Q: The target is thioredoxin from Sphingomonas: MTDLRDDEDFAALLAAAGDVPVVIDFWAPWCVPCKTMTPLAEALAADFAESTHFVKVDIDAAPELAARFGVRGVPTFLRLENGSETARLTGLTTRTRLAALFEGDAA

The starting minibinder is: SNDDPGFQFYFRNKEKGILLEIKFDDYDKTYYLYRYTDNGRERIDSSKDRDEIIAKAEKVLDQ

Modelled complex:
């Protein structure tokens, strides 16, 4: 799975995604719950590969991207549709809630 | 529930050397705010309200 490094990577992602939703995993190497959540997100991304894009952002490596989306803590997952945030999950969560984010039904 | 991993969330301000953790304790239904130091993890605040403890953590990050 590809980590976005900067605004240029993000712009390229949006151009490639078009109308396809994007799920972003904001994580950090020091984030203990991210070690649980990121493998779950990667497995879900494979399950939903025909209908969603999945990318990761290391908040230490790309702090300006994290700030762009108001992400101050990890783990955080965002769903974007046509470049706009439509859902957000903050903190350690269940596989079911994370799957709903990929499905577009996160409530 | 047996499927619920609980709530756990980390904030970091690298410039100020601050690392915080929020963790929900299911036993007493309370969100605890911890700060990591060279001496380990210290409990610095708590709340029954998830949004309130997040706001408290953000104030610490901004100090």
């Amino acid at each position: 799975m590809t980590d976005l490094r900067d605004d240029e990577d993000f712009a390229a992602l949006l151009a490639a995604a078009g109308d396809v939703p994007v799920v972003i995993d904001f994580w950090a190497p020091w984030c203990v719950p991210c070690k649980t959540m990121t493998p779950l997100a990667e497995a879900l991304a494979a399950d939903f590969a025909e209908s969603t894009h999945f990318v990761k952002v290391d908040i230490d490596a790309a702090p300006e991207l994290a700030a762009r989306f108001g992400v101050r803590g990890v783990p955080t997952f965002l769903r974007l549709e046509n470049g706009s945030e439509t859902a957000r999950l903050t903190g350690l969560t269940t596989r079911t809630r994370l799957a709903a984010l990929f499905e577009g039904d996160a409530a | 529930s047996n499927d619920d991993p609980g709530f756990q969330f980390y904030f970091r301000n690298k410039e100020k050397g601050i690392l915080l953790e929020i963790k929900f304790d299911d036993y007493d239904k309370t969100y605890y705010l911890y700060r990591y130091t060279d001496n380990g993890r210290e409990r610095i605040d708590s709340s029954k309200d998830r949004d309130e403890i997040i706001a408290k953590a953000e104030k610490v990050l901004d100090q």

A: Every structure and every effect on binding here is computed, a judgment drawn from a prediction of the interface rather than from a measurement.

Q: What does F9P, in the binder's first strand, do?

A: It is predicted to weaken binding greatly. Phe9 lies against the target's Gly73, Val74, Pro75, Thr90 and Gly91, whereas the proline candidate has no reliable docked position. Proline removes the aromatic ring and probably distorts the strand as well.

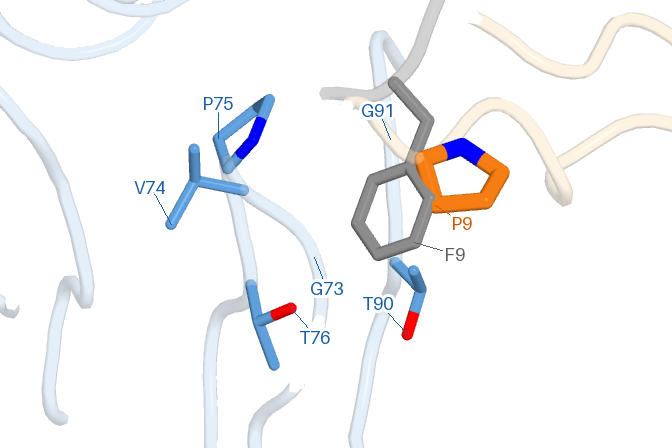
F9P beside target Gly73, Val74, Pro75, Thr90 and Gly91, with the old side chain gray, the new one orange and target residues blue. Throughout, dashed lines are the polar contacts of just the one model drawn; the text follows the consensus of the predictions, so the two can differ.

Q: And D62Y, near the end of the binder's helix?

A: Predicted affinity decreases. Asp62 forms a salt bridge with the target's Arg72, which neutral tyrosine cannot reproduce. That may be the cause, though this candidate's placement is too uncertain to tell.

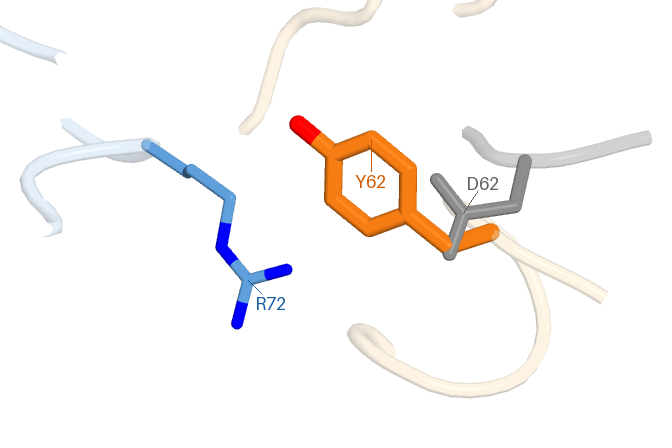
D62Y with the target's Arg72.

Q: What about P5E, in the loop before the first strand?

A: Predicted binding is about the same. Pro5 rests against the target's Leu92, Thr93 and Thr94, while glutamate finds no lasting partner. Binder Asp3 gains a salt bridge to target Arg97 and binder Glu58 meets target Arg72, perhaps compensating. The starting design remains the incumbent.

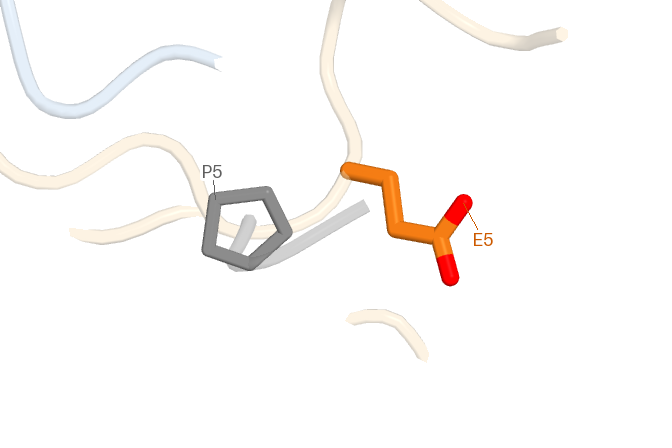
P5E, with the old binder laid onto the new pose and no target residue near enough to draw.

Q: How does F7Y/Q8Y/R50A fare, spanning that loop, the strand and the helix?

A: Together they are predicted to weaken binding. In the incumbent, Phe7 touches target Gly91, Gln8 meets target Pro33 and shares a backbone hydrogen bond with target Leu92, and Arg50 grazes target Thr90. The candidate cannot be placed with confidence, and no single substitution can be blamed.

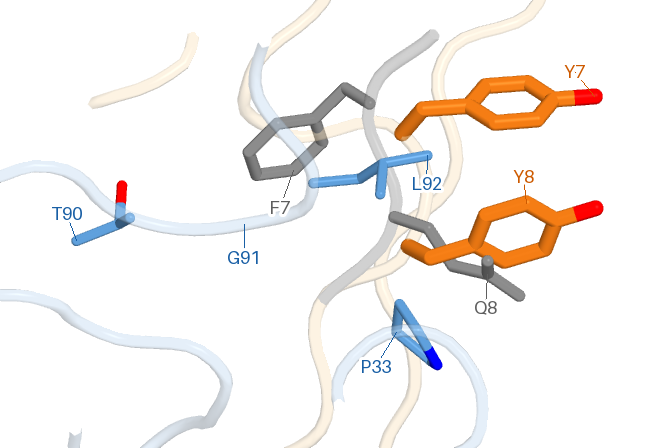
Q8Y and F7Y near target Pro33, Thr90, Gly91 and Leu92.

Q: What happens with F9N?

A: Predicted affinity falls. Phe9's contacts around target Val74 and Gly91 give way to an uncertain binding arrangement. A small polar amide is probably a poor replacement for a ring covering this largely nonpolar patch.

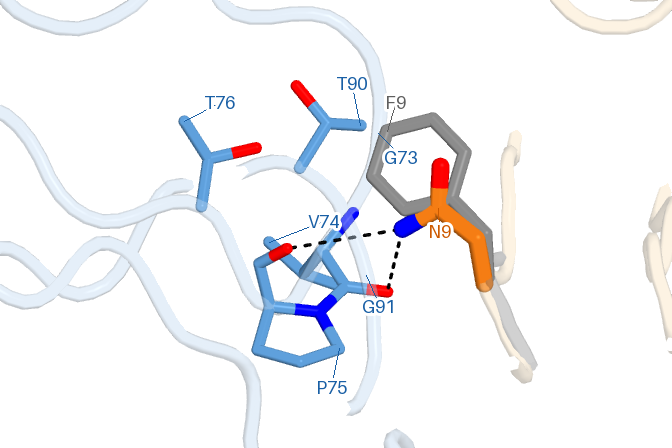
F9N beside target Gly73, Val74, Pro75, Thr90 and Gly91.

Q: And F7W, just ahead of the strand?

A: It is predicted to strengthen binding greatly, and this candidate becomes the incumbent. Phe7 touches only target Gly91, but Trp7 also lies against target Thr90 and hydrogen-bonds to its backbone. The indole offers a broader face and an NH donor, which plausibly explains the gain. Elsewhere, binder Glu58 meets target Arg72, while binder Pro5 leaves target Leu92, Thr93 and Thr94.

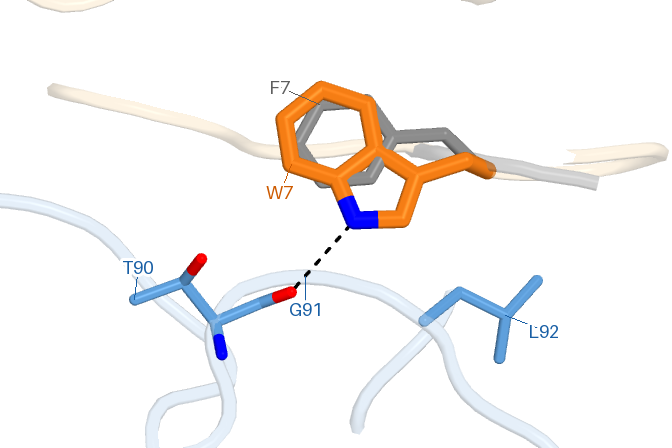
F7W with target Thr90, Gly91 and Leu92.

Q: With Trp7 in place, what does E58S do in the helix?

A: Predicted affinity decreases. Glu58 lies alongside the target's Arg72, which serine only brushes. The shorter, uncharged side chain probably offers the arginine less surface and less attraction.

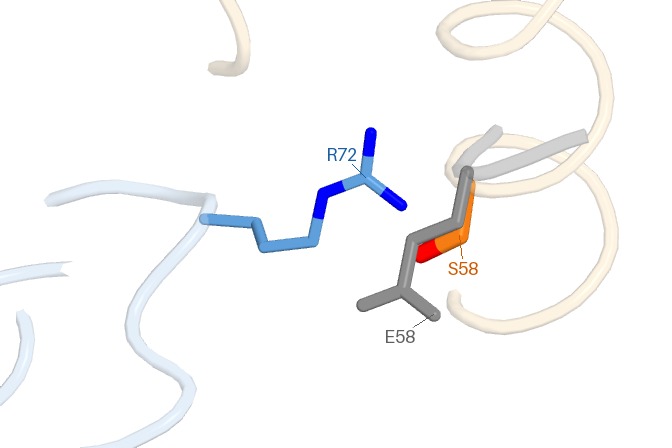
E58S with the target's Arg72.

Q: How about F9V?

A: This substitution is predicted to weaken binding. Valine keeps the target's Gly73, Val74 and Gly91 but loses Pro75 and Thr90. Binder Trp7 gains a hydrogen bond to the backbone of target Leu92, and binder Leu61 meets target Arg72, without making up the difference. Valine is nonpolar and suits strands, but seems too short here.

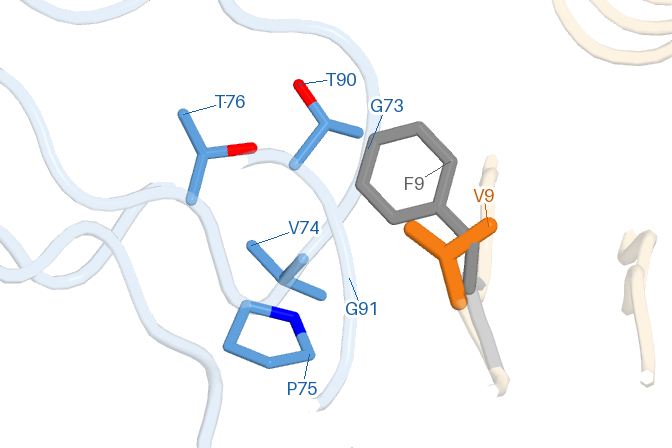
F9V beside target Gly73, Val74, Pro75, Thr90 and Gly91.

Q: What follows from Y10H/I54V/D62P, in the strand and helix?

A: Predicted affinity drops. Like Tyr10, His10 touches target Trp30 and Pro33 and keeps a backbone hydrogen bond with target Val74. Val54 loses isoleucine's faint contact with target Thr90. Pro62 gives up the salt bridge to target Arg72, and binder Glu58 leaves that arginine too. Those losses may matter, but the three substitutions cannot be separated.

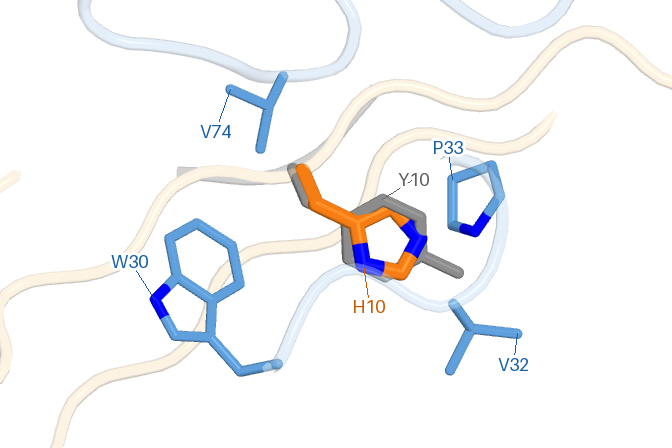
Y10H with target Trp30, Val32, Pro33 and Val74.

Q: And Q8H, in the first strand?

A: Predicted affinity decreases sharply. His8 retains glutamine's backbone hydrogen bond with target Leu92 and adds contact with target Pro33. Binder Arg12 gains a salt bridge to target Asp60 and a backbone hydrogen bond with target Arg72, which binder Leu61 also touches. These contacts do not explain the decline.

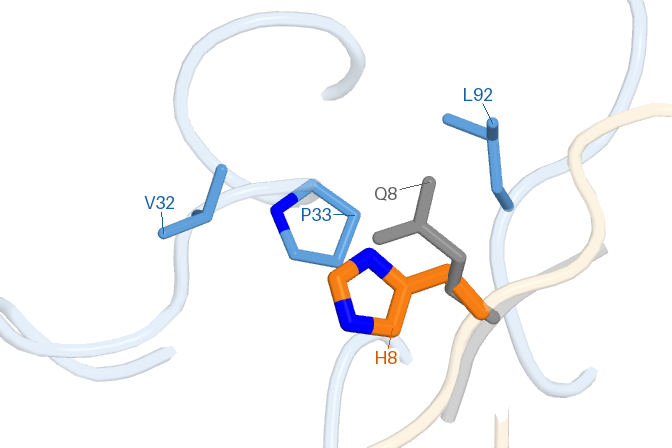
Q8H with target Val32, Pro33 and Leu92.

Q: What does L19F do in the second strand?

A: It is predicted to strengthen binding, so Phe19 joins Trp7 in the incumbent. Both leucine and phenylalanine rest against the target's Trp30. The partner is unchanged, but a flat aromatic ring may fit that loop tryptophan better than a branched side chain does.

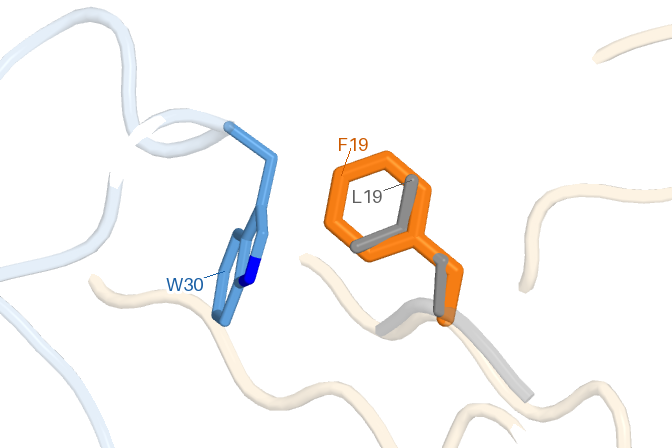
L19F with the target's Trp30.

Q: What about Y10W?

A: Predicted affinity hardly moves, and the incumbent stays. Trp10 keeps tyrosine's contacts with target Trp30 and Pro33 and the backbone bond to Val74, while also reaching Val32. Binder Gln8 shifts its side-by-side contact from target Leu92 to Pro33, and binder Phe9 loses target Pro75, so gains and losses may cancel.

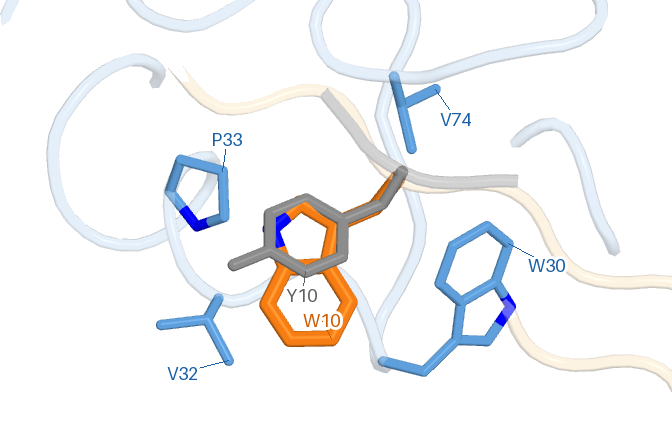
Y10W with target Trp30, Val32, Pro33 and Val74.

Q: And F11Y, the next position along?

A: Predicted binding is essentially unchanged. Either ring lies against the target's Arg72 and Gly73, so the hydroxyl appears to be tolerated. Binder Glu58 now forms a salt bridge with that arginine, without evident benefit, and the substitution is not kept.

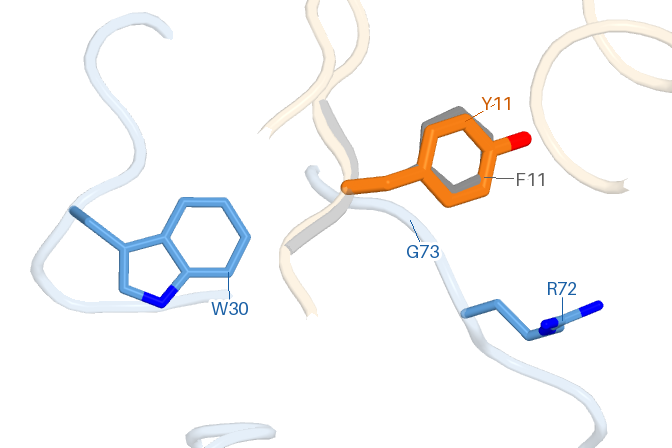
F11Y with target Trp30, Arg72 and Gly73.

Q: How does F19Y/E58N/D62E do?

A: The combination is predicted to weaken binding greatly. Tyr19 stays against target Trp30 and adds a hydrogen bond to its backbone. Asn58 still touches target Arg72, and Glu62 preserves the salt bridge to it. With the old contacts all present, the cause is unclear.

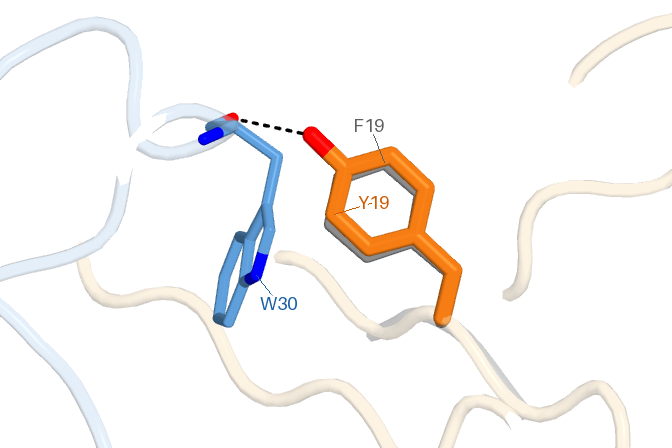
F19Y with the target's Trp30.

Q: And F19Y/R50E/D62Q?

A: Predicted affinity falls steeply. Tyr19 keeps the contact with target Trp30. Arg50 sits near the like-charged target Arg97, whereas Glu50 hydrogen-bonds to target Thr90. Gln62 loses the salt bridge and only skims target Arg72. Tyr19 is shared with the previous candidate, which makes it a suspect, but neither isolates it.

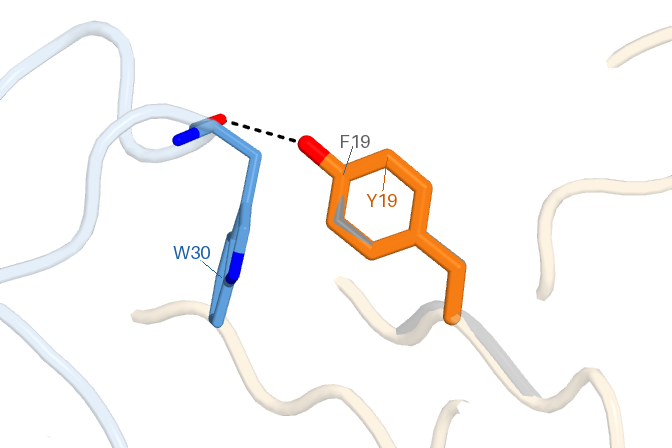
F19Y in this candidate, beside target Trp30.

Q: What does E58H do?

A: Predicted affinity holds about level, leaving the incumbent in place. Histidine lies against target Arg72 as glutamate does. Taken with the serine result, this suggests that side-chain size matters more here than negative charge.

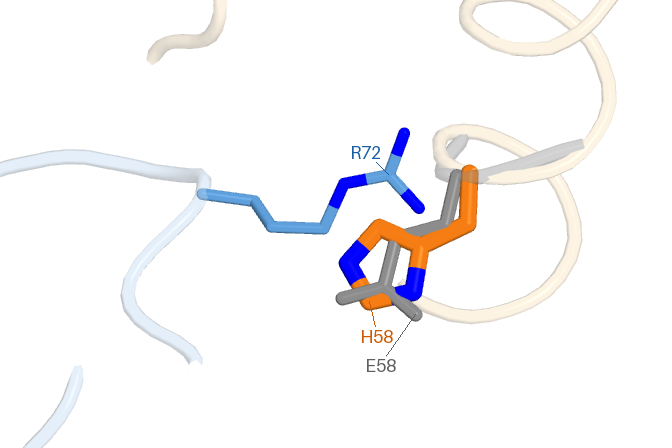
E58H with the target's Arg72.

Q: What about Y10V?

A: There is no appreciable change in predicted binding, and Tyr10 stays. Valine keeps target Trp30, Pro33 and the backbone bond to Val74, and also nestles against Cys31 and Val74. Binder Gln8 gains target Pro33 while binder Phe9 loses target Pro75. A ring seems optional here, perhaps because the backbone pairing does not depend on it.

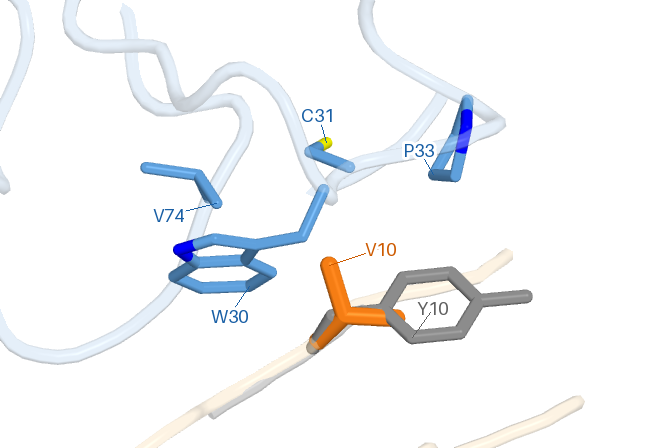
Y10V with target Trp30, Cys31, Pro33 and Val74.

Q: And F9L/Y10W/F11Y, side by side in the first strand?

A: Predicted affinity increases, and all three enter the incumbent. Leu9 loses target Pro75 but keeps Gly73, Val74, Gly91 and, unlike valine, Thr90. Trp10 adds target Val32 to tyrosine's contacts, and Tyr11 stays against target Arg72 and Gly73. Binder Gln8 trades its side-by-side contact with target Leu92 for Pro33, and binder Glu58 leaves Arg72, so that contact is dispensable here. Y10W and F11Y are each neutral alone, so the gain could come from leucine or from the combination.

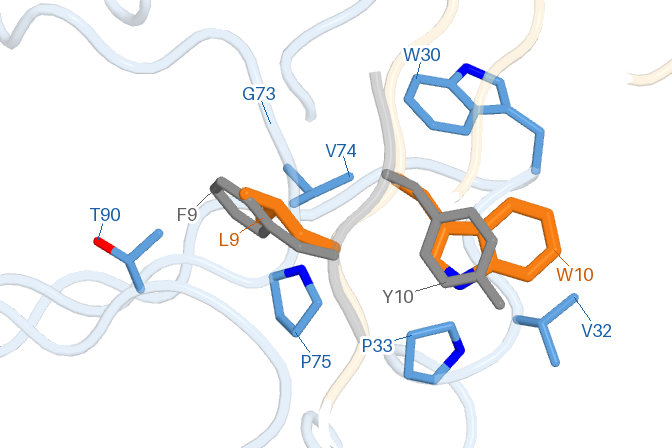
F9L and Y10W with target Trp30, Val32, Pro33, Gly73, Val74, Pro75 and Thr90.

Q: Which design is best overall?

A: The one carrying F7W/F9L/Y10W/F11Y/L19F, with a confidently modelled interface and far stronger predicted binding than the start. Its sequence is: SNDDPGWQLWYRNKEKGIFLEIKFDDYDKTYYLYRYTDNGRERIDSSKDRDEIIAKAEKVLDQ

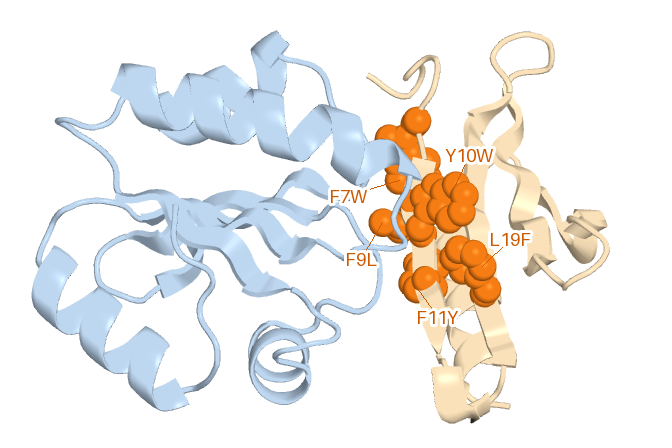
The final complex, with the target pale blue, the binder pale orange and side chains that differ from the start as orange spheres.

Q: What does this target want from a binder?

A: The predictions favor a strand anchored by backbone hydrogen bonds from binder positions 8 and 10 to target Leu92 and Val74. They favor tryptophan at 7, reaching target Thr90, and a sizeable nonpolar residue, phenylalanine or leucine, at 9. Position 10 accepts tyrosine, tryptophan or valine beside target Trp30 and Pro33, while phenylalanine is preferred to leucine at 19, against Trp30. Target Arg72 is served by either ring tried at binder position 11 and by a salt bridge from Asp62. In the final design, binder Asp4 also pairs with target Arg97.

The predictions disfavor proline, asparagine or valine at 9, histidine at 8, serine at 58 and tyrosine at 62. Tyrosine at 19 warrants caution, though it appears only in combinations. Added contacts alone are no assurance of higher predicted affinity.